# A nanobody against a lactose/cellobiose-specific IIA subunit

A phenylalanine stands out from one helix of the target, the IIA subunit of a bacterial lactose/cellobiose-specific phosphotransferase system. The binding site runs along this helix and across to a second helical stretch, where a histidine and a glutamine lie among hydrophobic side chains.

Target sequence: MALDDGMTATQEAAFEIIATVGTAKSMYIGAIQKAKAGDIEGARADVLAGTEIFNEGHGTHLNMLQQSAIDNSNVEFSLILLHAEDQLMQAESFRIIAEDFIDVYEKLLKK

Starting nanobody (VHH): EVQLVESGGGLVQPGGSLTLSCAASGFTFGLLLSAWYRQAPGKKRELVAGVFLETPIFYMDSVKGRFTISRDNAKNSVYLQMNSLRAEDTAVYYCAAESADLWGVIYWGQGTLVTVSS

Folding the sequences together gives this model.
């Protein structure tokens, strides 16, 4: 019977990381569009709100790193874990990019 | 443009069942992560169940054994089968998904209301 697909605590944590940091990434990209349209305050608010969501995923990821440092077998490799890792780093990068684009659009609007 | 449209919400008695559906469109390469979230009034939105590709990988503790997430790639649809419903399951249920067309971006539906009440 295929009801139990081998789901693990690692896979559940990886899913939580992807879902949280992916939501944050979407908010950072949307913030750039708000700034482009002239709404600088709304863009900055979205970056702050996205960062709150990002930090949930970061906390889960930090917990996984800590468990792995205690015992390597506490964290099993899986492709979804690799996906979680790469999306966490990408979301953080988009925060920085969004902050910089907001600054650029703010300066352009002063002209 | 990725669109997610939820349906299947409604009023149901405690102990009853509902099936929520999420129709996804606007992408070429399919879905990676798909999830159901819910938000009760005055509460924080919470992750209920998740599937990666076609494999269920998450259920919140309070719904384990009662809810089942599944996916039909032919219909680009994600389902949440909800059994043994309780008053505390009352919430707006949201579909969330990651398209393989733009990795790491989560899209959200508009939500469907589930009310569990006598």
């Amino acid at each position: 019977m295929a009801l139990d697909d081998g789901m693990t605590a690692t896979q559940e944590a990886a899913f939580e990381i992807i879902a949280t940091v992916g939501t944050a990434k979407s908010m950072y990209i949307g913030a750039i569009q708000k700034a482009k349209a002239g709404d600088i305050e709304g863009a900055r608010a979205d970056v702050l709100a996205g960062t709150e969501i990002f930090n949930e995923g970061h906390g889960t990821h930090l917990n996984m790193l800590q468990q792995s440092a205690i015992d390597n077998s506490n964290v099993e490799f899986s492709l979804i874990l690799l996906h979680a890792e790469d999306q966490l780093m990408q979301a953080e990068s988009f925060r920085i990019i969004a902050e910089d684009f907001i600054d650029v659009y703010e300066k352009l609007l002063k002209k | 443009e990725v669109q997610l449209v939820e349906s299947g919400g409604g009023l149901v008695q405690p102990g009853g069942s509902l099936t929520l559906s999420c129709a996804a469109s606007g992408f070429t390469f399919g879905l990676l992560l798909s999830a159901w979230y819910r938000q009760a009034p005055g509460k924080k939105r919470e992750l209920v169940a998740g599937v990666f590709l076609e494999t269920p990988i998450f259920y919140m503790d309070s719904v384990k054994g009662r809810f089942t997430i599944s996916r039909d790639n032919a219909k680009n649809s994600v389902y949440l089968q909800m059994n043994s419903l309780r008053a505390e399951d009352t919430a707006v249920y949201y579909c969330a998904a990651e398209s393989a067309d733009l990795w790491g971006v989560i899209y959200w539906g508009q939500g469907t209301l589930v009310t569990v009440s006598s």

Numbering runs sequentially along each chain and follows no antibody scheme. At the start, binder L33, A35, L47, I57 and F58 surround target F15. Binder E98 hydrogen-bonds to target H83, and the later part of CDR3 lies along target G22 to S26. All structures and effects described here are computed predictions, with no experiment behind them. Each mutant is made from the best design so far and compared with it, and its changes are kept only when predicted binding is improved.

1. G50F with F52Y, both in CDR2, reduces predicted binding. Beforehand, G50 only grazes target F15, while F52 rests against target I80 and H83. One change adds a large ring and the other a hydroxyl, but the mutant cannot be placed reliably on the target, and their effects cannot be separated here.

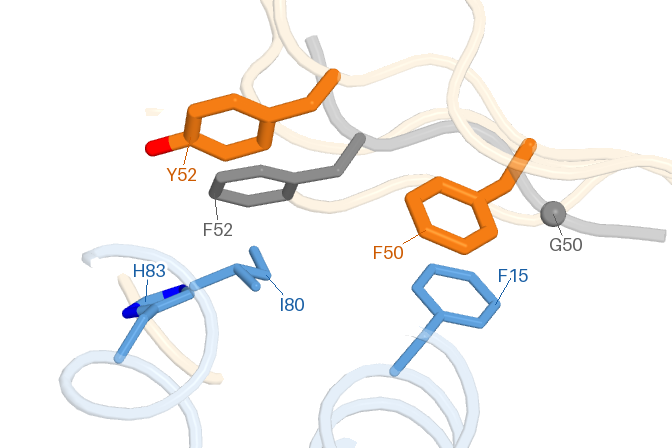
G50F and F52Y beside target F15, I80 and H83, with old side chains in gray, new ones in orange and target residues in blue. Only one of the repeated predictions is pictured each time, with dashes for its possible hydrogen bonds; a bond that most other predictions lack is treated as absent in the text.

2. With G104P in CDR3, predicted binding is reduced. The glycine backbone hydrogen-bonds to target Q87. Proline has no backbone NH and restricts the loop's shape, either of which could disturb that bond, though the modelled complex is too uncertain to tell.

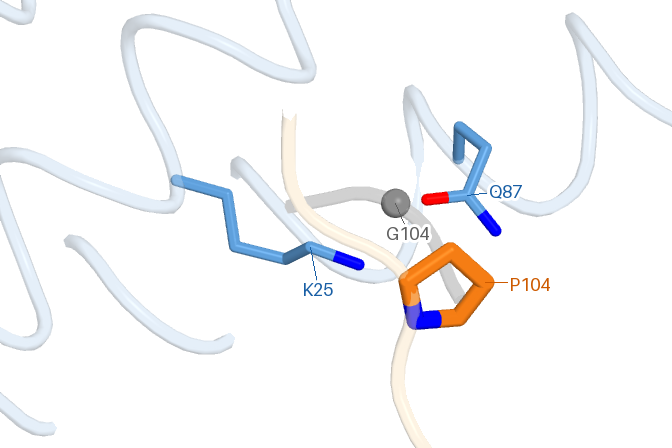
G104P with target K25 and Q87.

3. L32I in CDR1 improves predicted binding and is kept. Both side chains merely brush target H83, but binder F52 gains packing against target L79, and binder I106 against target A19. The benefit may be indirect, with the β-branched isoleucine adjusting how the loops settle.

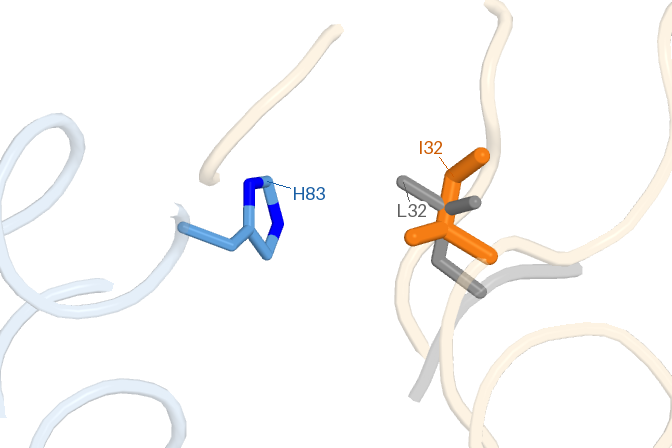
L32I near target H83.

4. F58Y in CDR2 leaves predicted binding essentially unchanged, so F58 stays. Tyrosine keeps the packing against target E12, adds a hydrogen bond to it and reaches target T8. The new bond may only repay the cost of taking its polar partners out of water.

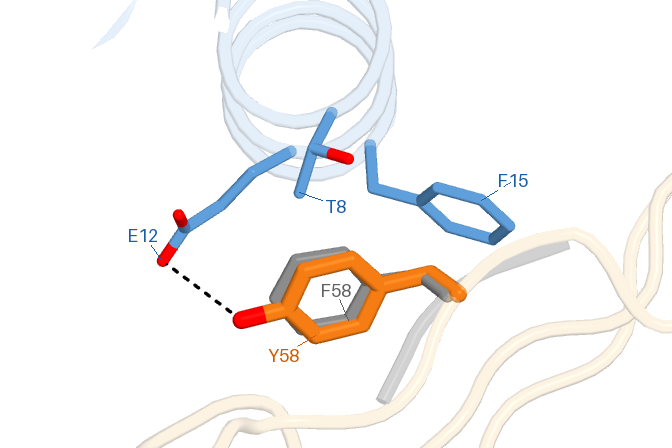
F58Y alongside target T8, E12 and F15.

5. G104P, now on the design carrying I32, reduces predicted binding. The backbone hydrogen bond at 104 moves from target Q87 to K25. Binder W103 gives up its own bond to K25 and its packing on target H83, meeting target F94 instead, and binder I106 loses target A19. The rearranged loop appears to lose more than it gains.

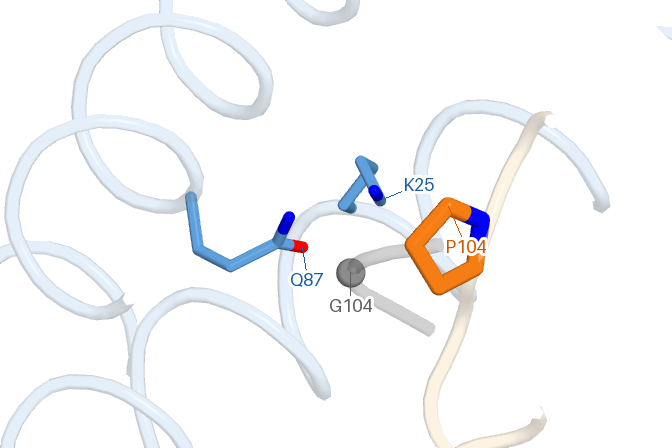
The G104P change, with target K25 and Q87 drawn.

6. Combining F58V in CDR2 with E98H in CDR3 sharply reduces predicted binding. F58 had packed against target E12, and E98 had both touched and hydrogen-bonded to target H83. Valine offers less surface, and histidine lacks the carboxylate that suits an imidazole partner. With no dependable structure for the mutant, either or both could be responsible.

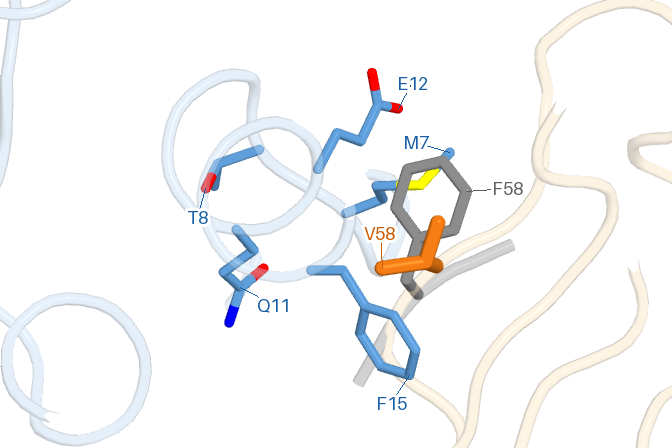
F58V among target M7, T8, Q11, E12 and F15.

7. Made alone, F52Y reduces predicted binding. The CDR2 phenylalanine lies against target L79 and I80, and the mutant's position on the target is uncertain. Since the only addition is a hydroxyl, a reasonable inference is that this hydrophobic patch has no room or no partner for it.

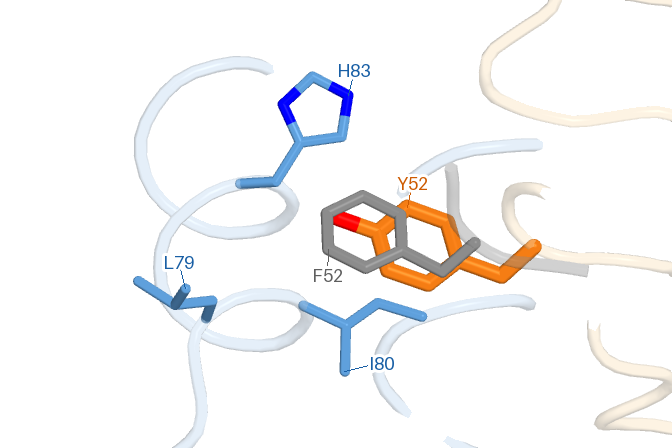
F52Y facing target L79, I80 and H83.

8. With G50Q in CDR2 and E98D in CDR3, predicted binding is greatly reduced. Glutamine may crowd target F15, which the glycine only skims, while aspartate keeps the charge of E98 but may be too short to bond to target H83. No trustworthy complex emerges to distinguish these possibilities.

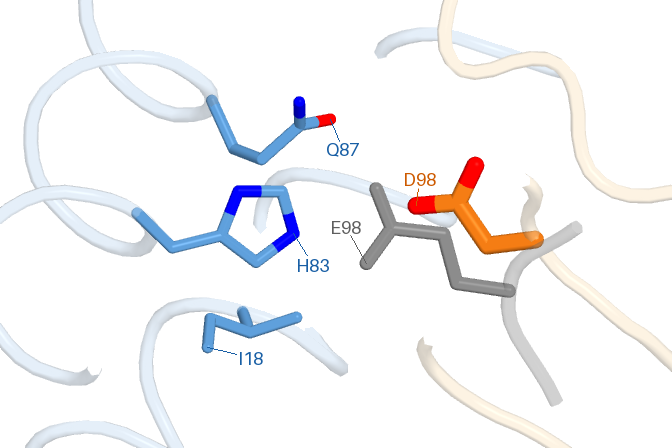
E98D with target I18, H83 and Q87.

9. G104K strongly reduces predicted binding. The fate of the backbone bond to target Q87 is unknown, because the mutant has no reliable placement. Lysine may be too bulky for this part of CDR3, or its positive charge may be unwelcome near target K25.

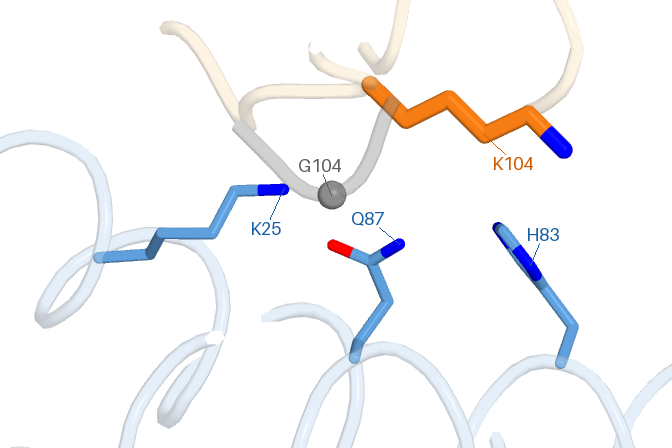
G104K near target K25, H83 and Q87.

10. P56E in CDR2 improves predicted binding and is carried forward. Proline makes no lasting contact, whereas glutamate hydrogen-bonds to target Q11 and packs against target I80. Its polar tip and aliphatic stem seem to suit this mixed surface. Elsewhere, binder Y37 gains contact with target A19, and binder I57 loses target F15.

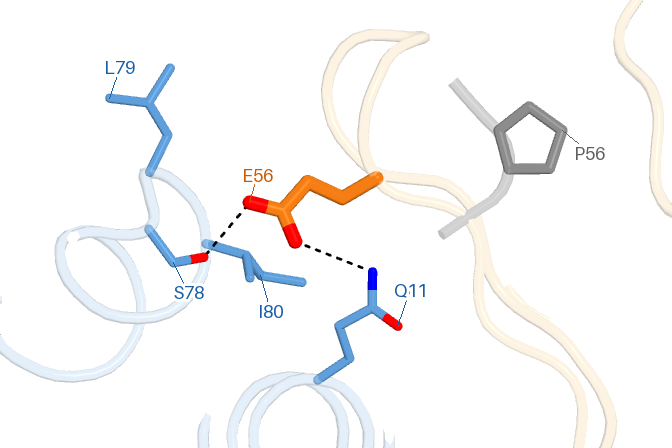
P56E with target Q11, S78, L79 and I80, the old binder superimposed on the new pose.

11. When G104P is added to the design with I32 and E56, predicted binding is reduced. Position 104 again trades target Q87 for K25, and binder W103 loses target K25 and H83. Binder I106 also loses its backbone-to-backbone hydrogen bond with target G22, suggesting that the disturbance spreads along CDR3.

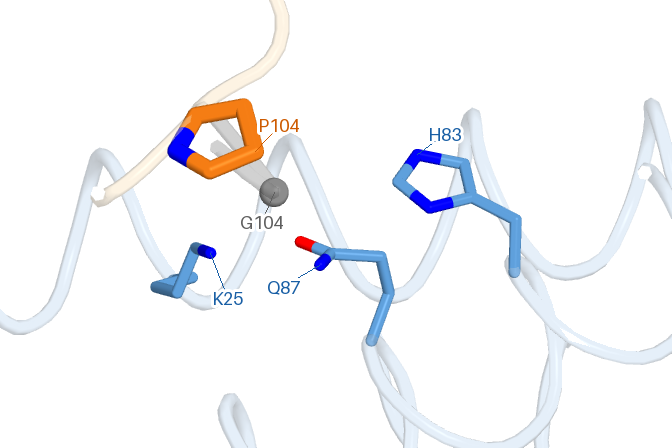
G104P beside target K25, H83 and Q87.

12. After I106Y in CDR3, predicted binding is about the same, and the change is set aside. Tyrosine covers target I18, A19 and G22 as isoleucine does, and retains the backbone bond to G22. The larger ring finds no new partner, while binder Y37 loses target A19 and binder E56 loses its bond to target Q11, at no evident net cost.

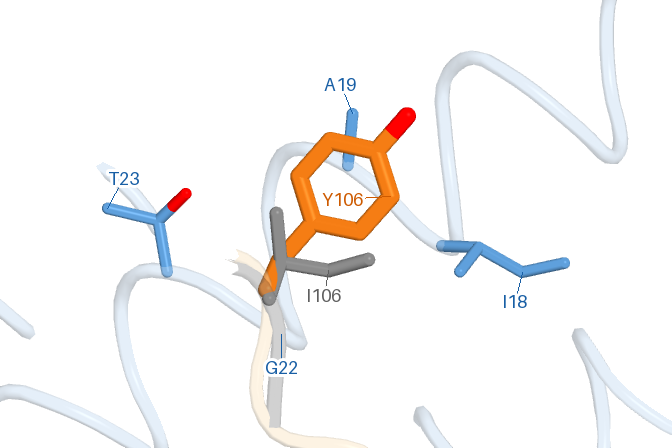
I106Y against target I18, A19, G22 and T23.

13. E98Q reduces predicted binding. Glutamine still hydrogen-bonds to target H83, though it no longer packs against it, and adds a bond to target Q87. The backbone of binder I106 also gains one to target S26. These extra bonds do not compensate, which suggests that the negative charge or close fit of glutamate matters beside H83.

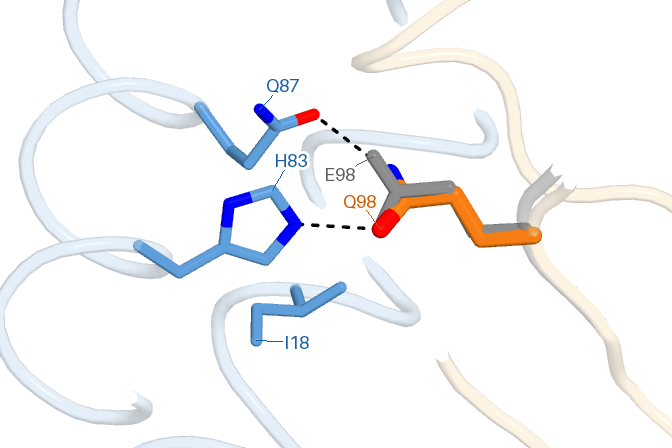
E98Q alongside target I18, H83 and Q87.

14. Together, G104P and I106Y improve predicted binding, and both are kept. The backbone at 104 switches from target Q87 to K25. Y106 still covers target I18, A19 and G22, but its backbone bond moves from G22 to target S26. Binder W103 leaves target K25 and H83 for F94, and binder V105 loses K25. On this same parent, proline alone is harmful and tyrosine alone is neutral, so the gain belongs to the pair. Perhaps the ring fits better in the loop shape that proline imposes; the contacts alone do not settle it.

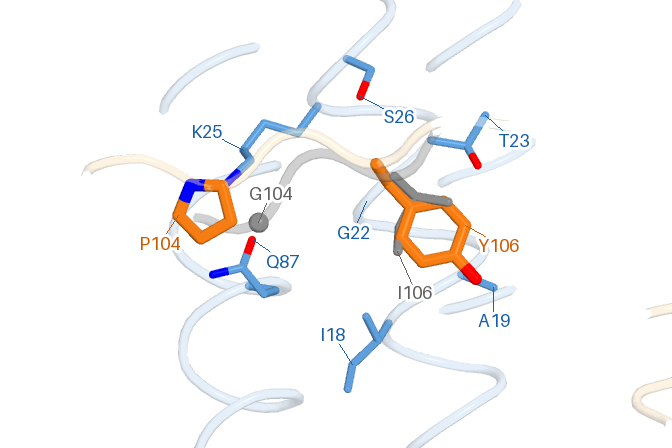
G104P and I106Y with target I18, A19, G22, K25, S26 and Q87.

15. With F58S, predicted binding is reduced. In the best design so far, this CDR2 ring spans target T8, Q11, E12 and F15, whereas serine touches only target M7. Binder Y37 gains a hydrogen bond to the F15 backbone and binder K64 meets target D5, but these apparently cannot replace the broad aromatic contact.

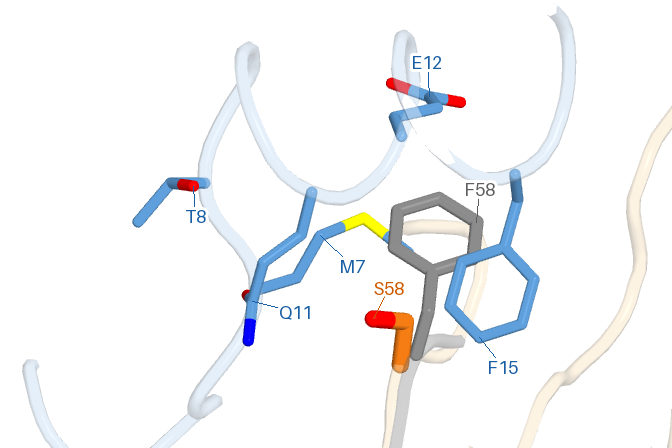
F58S among target M7, T8, Q11, E12 and F15.

16. F58K paired with Y106F reduces predicted binding. Lysine keeps target Q11 and F15 and adds M7, but loses T8 and E12. F106 retains the tyrosine's packing without the backbone bond to target S26. Binder L47, Y59 and K64 pick up contacts with target D5 to M7, hinting at a shifted fit. Losing the ring at 58 is a plausible cause, although neither change is isolated.

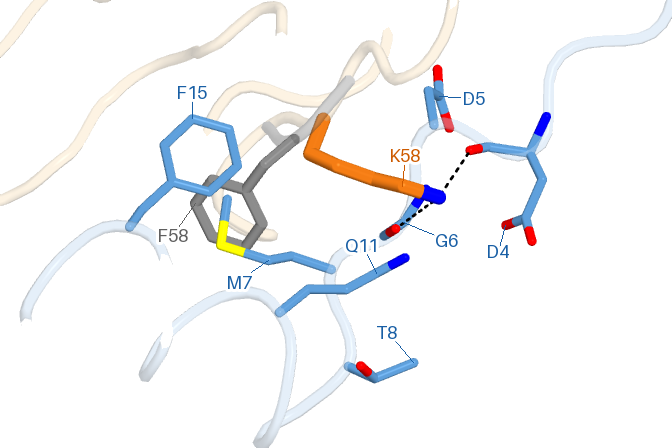
F58K with target D4 to T8, Q11 and F15.

17. T55D in CDR2 makes no appreciable difference to predicted binding and is not kept. Neither residue holds a steady contact with the target, which probably explains why the added charge is tolerated.

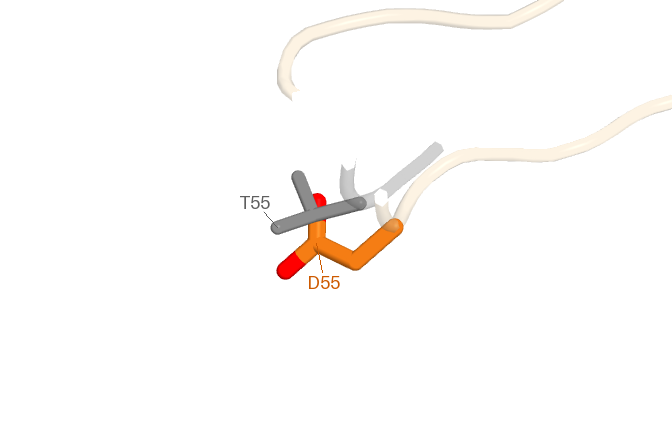
T55D, with no target residue close enough to be drawn.

18. L33I in CDR1 with V105L in CDR3 leaves predicted binding roughly level, so neither is retained. Position 33 still rests on target F15 and I18, and position 105 on target S26. Binder I32 gains packing on target H83, and binder F52 on F15, without a clear benefit. These similar aliphatic side chains seem to do the same job.

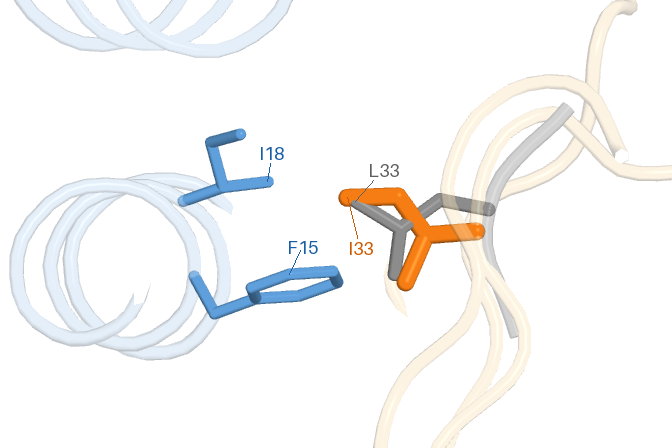
L33I next to target F15 and I18.

The best design overall is mutant 14, which carries L32I, P56E, G104P and I106Y. Its predicted binding is greatly improved over the start, and its interface is modelled with moderate confidence.

Final sequence: EVQLVESGGGLVQPGGSLTLSCAASGFTFGLILSAWYRQAPGKKRELVAGVFLETEIFYMDSVKGRFTISRDNAKNSVYLQMNSLRAEDTAVYYCAAESADLWPVYYWGQGTLVTVSS

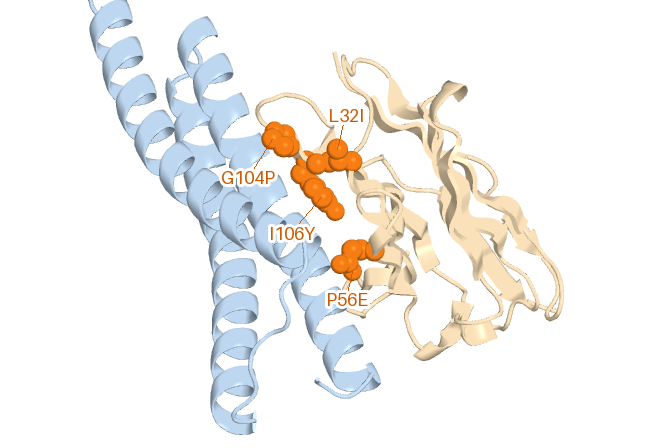
The whole final complex, with the target in pale blue, the binder in pale orange and the side chains changed by L32I, P56E, G104P and I106Y as orange spheres.

The predictions favor a binder that surrounds target F15 with hydrophobic side chains, here L33, L47 and an aromatic ring at 58, where phenylalanine and tyrosine serve about equally. They favor phenylalanine at 52 against target L79 and I80, glutamate at 56 beside target Q11 and I80, and glutamate at 98 facing target H83. Isoleucine is preferred to leucine at binder 32, probably for indirect reasons. Along target I18 to S26, CDR3 does best with P104 and Y106 together.

The changes to avoid are a hydroxyl on the ring at binder 52, serine at 58, a neutral amide at 98, lysine at 104, and proline at 104 without its tyrosine partner. Large residues at 50, valine or lysine at 58, histidine or aspartate at 98 and phenylalanine at 106 are also suspect, although their reduced predicted binding is seen only in double mutants.